# A minibinder against a Sulfolobaceae DUF1122 protein

The starting design was a 65-residue minibinder that laid its helix across the strands and loops of a DUF1122 domain-containing protein from Sulfolobaceae. Nothing was measured; all structures and effects on binding were predicted by a model.

Target sequence: MLQGNIGNYIIRIKNERKTHIRELSYFEIYLDNKLLGRCNYFSGRSQENYPAWLEIDYIPWLRKEKGDLEVEFFRLIFNFMPSNSRLFVTYDKDKETLELISRGFSAIDTPLGFALLKAGFTWFKLWYFPEGGNEGGPKIQANKPLNEKIGKKELEELLESEDIKNPEIKEWIINHVKGKFRNNVV

Starting binder: MKELIKEYSDTLGVILKLELENGIYILTIVKPDGKEYHPYIKDKDDAKFLFFKFFTKAIFELRNH

This is the structural model for those sequences.
Amino acid sequence: MLQGNIGNYIIRIKNERKTHIRELSYFEIYLDNKLLGRCNYFSGRSQENYPAWLEIDYIPWLRKEKGDLEVEFFRLIFNFMPSNSRLFVTYDKDKETLELISRGFSAIDTPLGFALLKAGFTWFKLWYFPEGGNEGGPKIQANKPLNEKIGKKELEELLESEDIKNPEIKEWIINHVKGKFRNNVV
Amino acid sequence: MKELIKEYSDTLGVILKLELENGIYILTIVKPDGKEYHPYIKDKDDAKFLFFKFFTKAIFELRNH
Repeated sequence: MLQGNIGNYIIRIKNERKTHIRELSYFEIYLDNKLLGRCNYFSGRSQENYPAWLEIDYIPWLRKEKGDLEVEFFRLIFNFMPSNSRLFVTYDKDKETLELISRGFSAIDTPLGFALLKAGFTWFKLWYFPEGGNEGGPKIQANKPLNEKIGKKELEELLESEDIKNPEIKEWIINHVKGKFRNNVV
Repeated sequence: MKELIKEYSDTLGVILKLELENGIYILTIVKPDGKEYHPYIKDKDDAKFLFFKFFTKAIFELRNH
């Protein structure tokens, strides 16, 4: 079950619902008493090689109010999810990320995408689902790697293939991929 | 020439249909209110995933109706 602390605050799961398909559930995530997101979770089905996925209709108030905790929140999500799984974050309520994506910035070159990258996700794709459903709207897909070796390869490919505009992000990736920490880089 | 790959329908009026035409996947999504959507998807694995995701949502809604 997804649960834990970020800083001095408690993450709580509420309104969990299951289907007759035991791999499927719905739940809501709160920090203390304030809603962070509504989730649909598929835990995976190995017989059909369907990897797990989590979709979150994300409410990005943490960035405005407790910006240093947004990465920690997505780290909890990352740790909850199985290896080789897919996270989909709906960002229609994230005006800053929405504006940057609409201007052609890559997913990781946004506040949301960089938070996901720092949380451990290593592969990114932009989606726009057609309107007319709970699942509609703009999403960042972020994948949890199968293992550390695969994750490093994915970060190397990301660095080579993305037009990363923010030098802080580029430096972060380089340091993580090369496995070196310089004296003045965190 | 369309090739039918996957389909689903239920008593709530949801219809999901994944077809392949000229190398492009077409996912038909019919909602209970009758509205239809036809996203075109180039990548096979993306198309299969998208169908499965809407299918799982439909099953969830059917269970909770």

Along the binder's helix, Phe49, Phe52 and Leu50 met target aromatic rings, while Asp46, Lys53 and Lys57 formed salt bridges. The binder's strands reached a target loop around Pro130. Each step below made one or two replacements in the reference, meaning the best design so far.

## The middle of the helix and the neighboring strands

The first step put isoleucine in place of Phe49 and arginine in place of Phe52. This variant was predicted to perform worse than the reference. Binder Phe49 had rested on the target's Trp53 and Phe88, and binder Phe52 on its Phe42 and Tyr50. The variant could not be placed reliably, so lost aromatic packing was only a plausible cause, and neither replacement could be singled out.

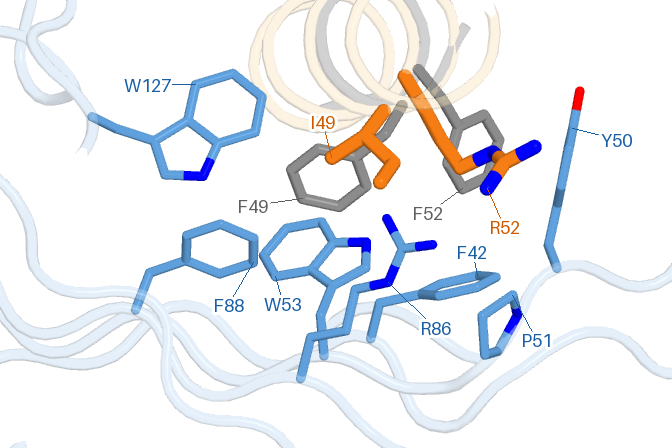
Isoleucine and arginine in place of Phe49 and Phe52, overlaid on the earlier pose, with old side chains gray, new ones orange, and target residues including Tyr50, Trp53 and Phe88 blue. Dashes in these pictures mark polar contacts in a single prediction; a bond that most other predictions lack is treated as absent in the text.

With glutamine in place of Phe55, engagement with the target likely remained steady. Neither side chain made a lasting target contact from this helix position, which probably explained the indifference. The reference was kept.

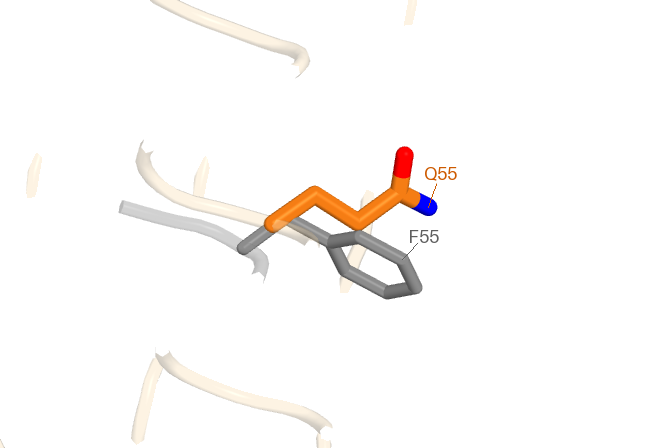
Glutamine in place of Phe55, with no target residue near enough to draw.

Tyrosine in place of Phe54 gave a binder likely on par with the reference, and was not adopted. The phenylalanine had leaned on target Glu135, which the tyrosine only grazed, and binder Tyr37 lost contact with target Pro130. Neither loss appeared to matter much.

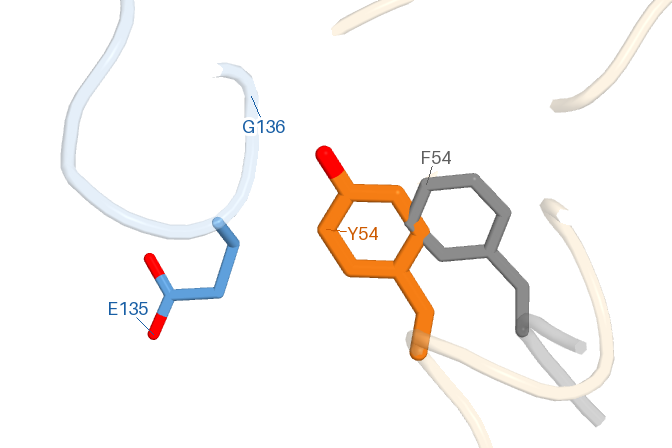
Tyrosine in place of Phe54, beside target Glu135 and Gly136.

Next came isoleucine in place of Leu50 and aspartate in place of Glu61. Predicted performance was about level with the reference, which stayed. Binder Leu50 had touched target Trp127 and Phe129, while binder Glu61 had no regular partner. Both replacements preserved chemical character, though no dependable pose showed whether the packing survived.

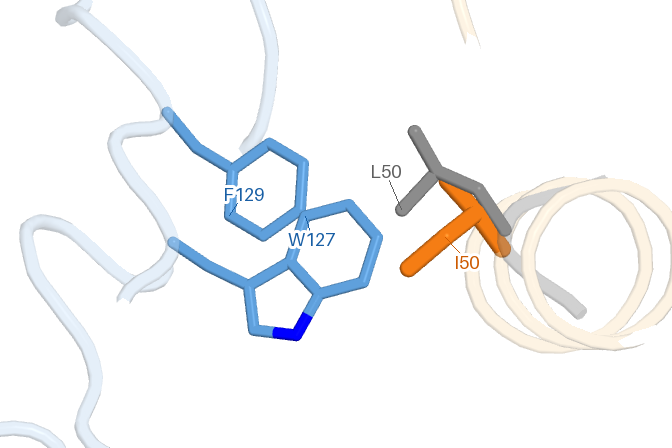
Isoleucine in place of Leu50, with target Trp127 and Phe129.

With serine in place of Lys31 and leucine in place of Phe52, engagement likely faded. Lys31, on the binder's third strand, had hydrogen-bonded to the backbone of target Gly132. Serine may have been too short to reach, or leucine a poor substitute for a ring against target Phe42 and Tyr50. The variant's placement was too uncertain to tell.

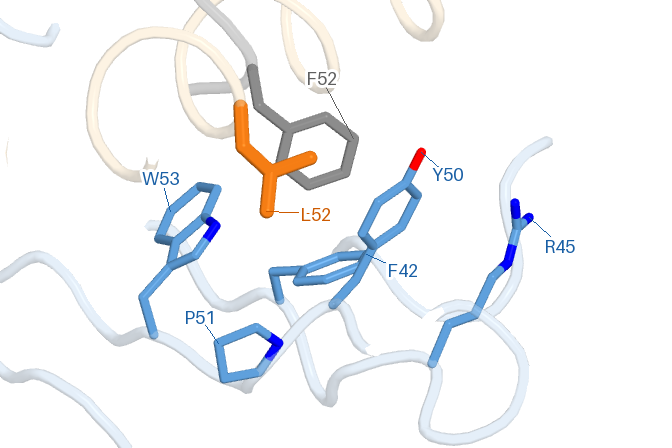
Leucine in place of Phe52, near target Phe42, Tyr50 and Trp53.

Methionine in place of both Tyr37 and Lys53 made a likely better binder, which became the reference. On the fourth strand, binder Met37 kept the tyrosine's contacts with target Pro130 and Glu131. In the helix, Met53 gave up lysine's salt bridge to target Glu55 but still touched that residue and target Trp53, and also reached target Phe88. An uncharged, greasy chain plausibly suited those rings better. Elsewhere, binder Glu61 gained a salt bridge to target Arg17.

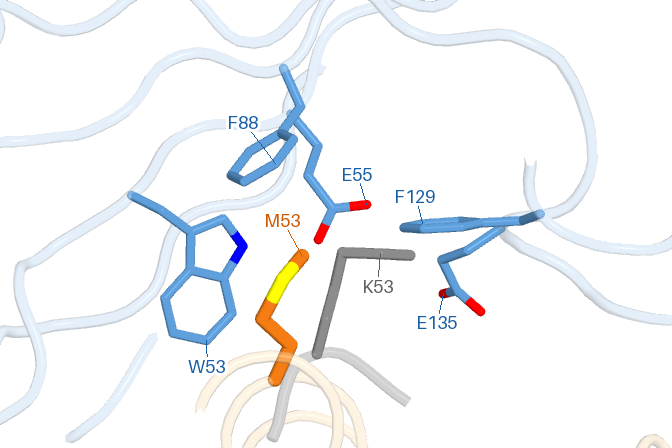
Methionine in place of Lys53, among target Trp53, Glu55 and Phe88.

The following step put lysine back in place of Met53, keeping Met37. The variant was predicted to perform worse, and its pose was unresolved. This isolated binder position 53: methionine's packing against the target's rings seemed worth more than a possible salt bridge. Both methionines stayed.

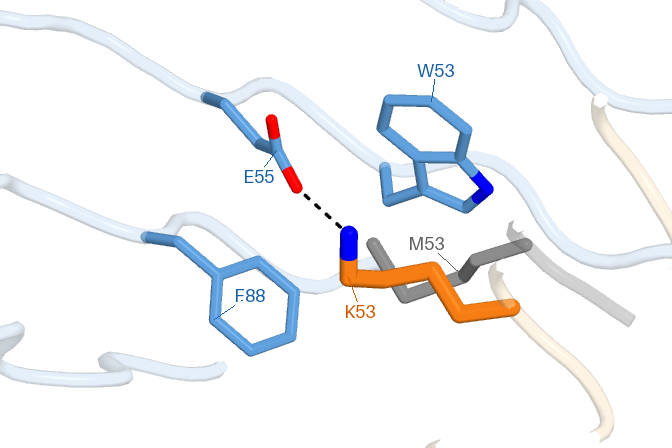
Lysine in place of Met53, facing target Trp53, Glu55 and Phe88.

## The two ends of the helix

With threonine in place of Asp46 and leucine in place of Phe52, engagement likely weakened. Binder Asp46 had formed a salt bridge with target Lys125 and lain against target Trp127, while the reference's Phe52 touched target Gln47, Tyr50 and Trp53. No trustworthy pose emerged, and losing either the charge or the ring could have been responsible.

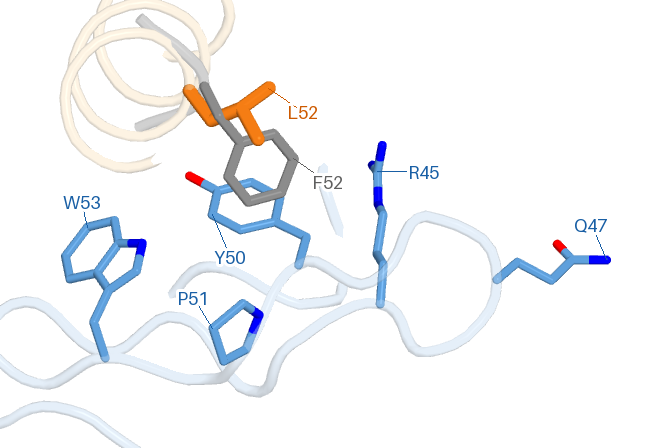
Leucine in place of Phe52, with target Gln47, Tyr50 and Trp53.

At the other end, phenylalanine in place of Ile59 and leucine in place of Phe60 yielded a likely poorer binder. Binder position 59 met target Ile21 either way. Binder Phe60, however, had spread across target Arg17, Lys18, Thr19, Arg22 and Leu24, whereas leucine reached only Ile21 and Leu24. The smaller footprint was a reasonable suspect, although the replacements were not tried separately.

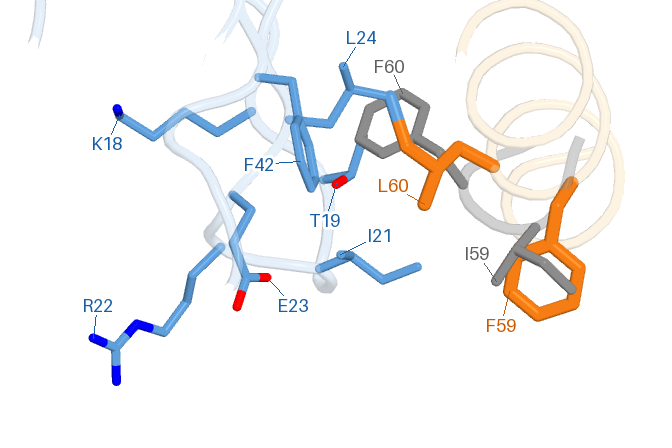
Phenylalanine and leucine in place of Ile59 and Phe60, near target Thr19, Ile21, Arg22 and Leu24.

Asparagine in place of Asp46, on its own, was predicted to perform worse than the reference. Asparagine has nearly the same shape but no charge, which pointed to the salt bridge with target Lys125, though the new contacts could not be established.

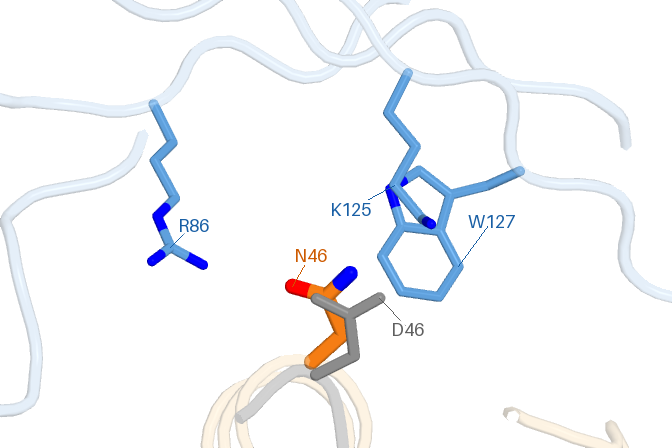
Asparagine in place of Asp46, by target Arg86, Lys125 and Trp127.

With alanine in place of Asp46, engagement likely fell sharply. Again there was no reliable pose. Alanine lacks both the charge to pair with target Lys125 and some of the bulk that had met target Trp127, perhaps explaining the larger drop.

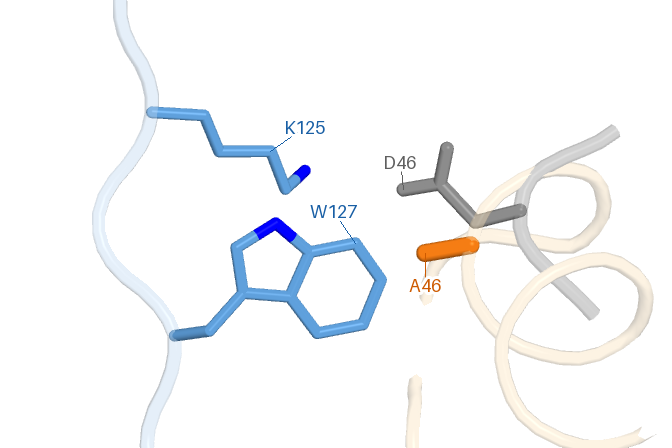
Alanine in place of Asp46, opposite target Lys125 and Trp127.

## The fourth strand and the target's aromatic patch

Methionine in place of Pro39, together with isoleucine in place of Met53, produced a likely better binder, and both were carried forward. The proline had touched only target Pro130; the longer methionine also covered Trp127 and Phe129. Binder Ile41 and Phe54 gained contacts with those two rings, respectively. Meanwhile, binder Ile53 stayed against target Trp53 and Phe88 but no longer touched the charged Glu55. Either replacement could have improved the hydrophobic fit.

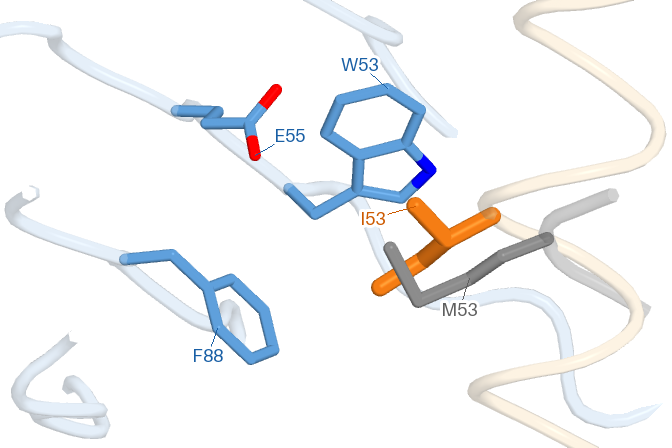
Isoleucine in place of Met53, with target Trp53, Glu55 and Phe88.

Another step put tyrosine in place of His38 and tryptophan in place of Ile53. Predicted performance was far worse than the reference. Binder position 38 only brushed target Pro130, before and after. The new tryptophan still met the target's own Trp53, but traded target Phe88 for Glu55, Phe129 and Glu135. It may have been too bulky for isoleucine's niche, though a cost from the tyrosine could not be excluded.

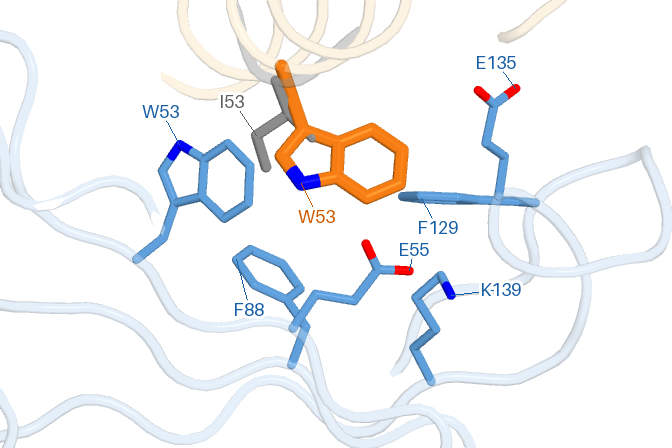
Tryptophan in place of Ile53, amid target Trp53, Glu55, Phe88, Phe129 and Glu135.

With glutamine in place of Phe54, engagement likely faded a great deal. The binder's ring had sat against target Phe129, whereas glutamine only skimmed that residue and Glu135. A new salt bridge between binder Lys31 and target Glu135 did not compensate. Since tyrosine had been tolerated here in an earlier reference, the position appeared to favor an aromatic ring.

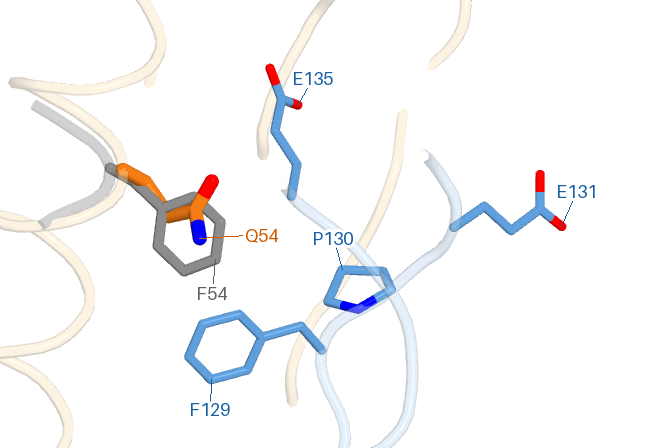
Glutamine in place of Phe54, alongside target Phe129, Pro130, Glu131 and Glu135.

## The helix tip

Glutamate in place of Arg63 gave a likely better binder and became the reference. Arginine had rested on target Ile21; glutamate kept that contact and added packing and a hydrogen bond with target Thr19. Farther away, binder Lys57 gained a salt bridge to target Glu131. The hydrogen bond may have helped, as may a negative charge near a target segment carrying Arg17, Lys18 and Arg22.

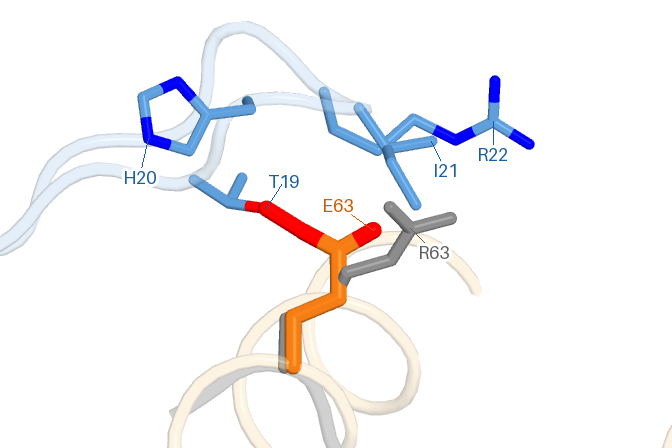
Glutamate in place of Arg63, next to target Thr19, His20, Ile21 and Arg22.

## The whole interface

The best design overall carried Met37, Met39, Ile53 and Glu63. It was predicted to bind far better than the start, with a confidently modelled interface.

Final binder: MKELIKEYSDTLGVILKLELENGIYILTIVKPDGKEMHMYIKDKDDAKFLFFIFFTKAIFELENH

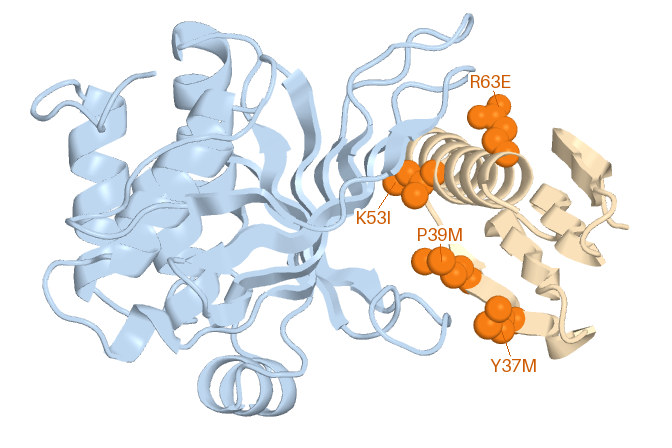
The final complex, with the target pale blue, the binder pale orange, and side chains that differ from the start as orange spheres.

The predictions favored a hydrophobic center flanked by acidic residues. Binder position 53 did well with a medium-sized nonpolar chain against target Trp53 and Phe88. Binder position 54 favored a ring near target Phe129, and binder Met39 and Leu50 covered target Trp127 and Phe129. At the helix ends, the preferred residues were aspartate at 46, paired with target Lys125, and glutamate at 63, hydrogen-bonded to target Thr19.

The binder's Phe49, Phe52 and Phe60 also looked worth keeping, though that evidence came only from paired replacements, while position 55 tolerated a polar residue. The changes to avoid in the binder, by these predictions, were removing the charge at 46, swapping the ring at 54 for glutamine, and putting lysine or, less certainly, a bulky tryptophan at 53.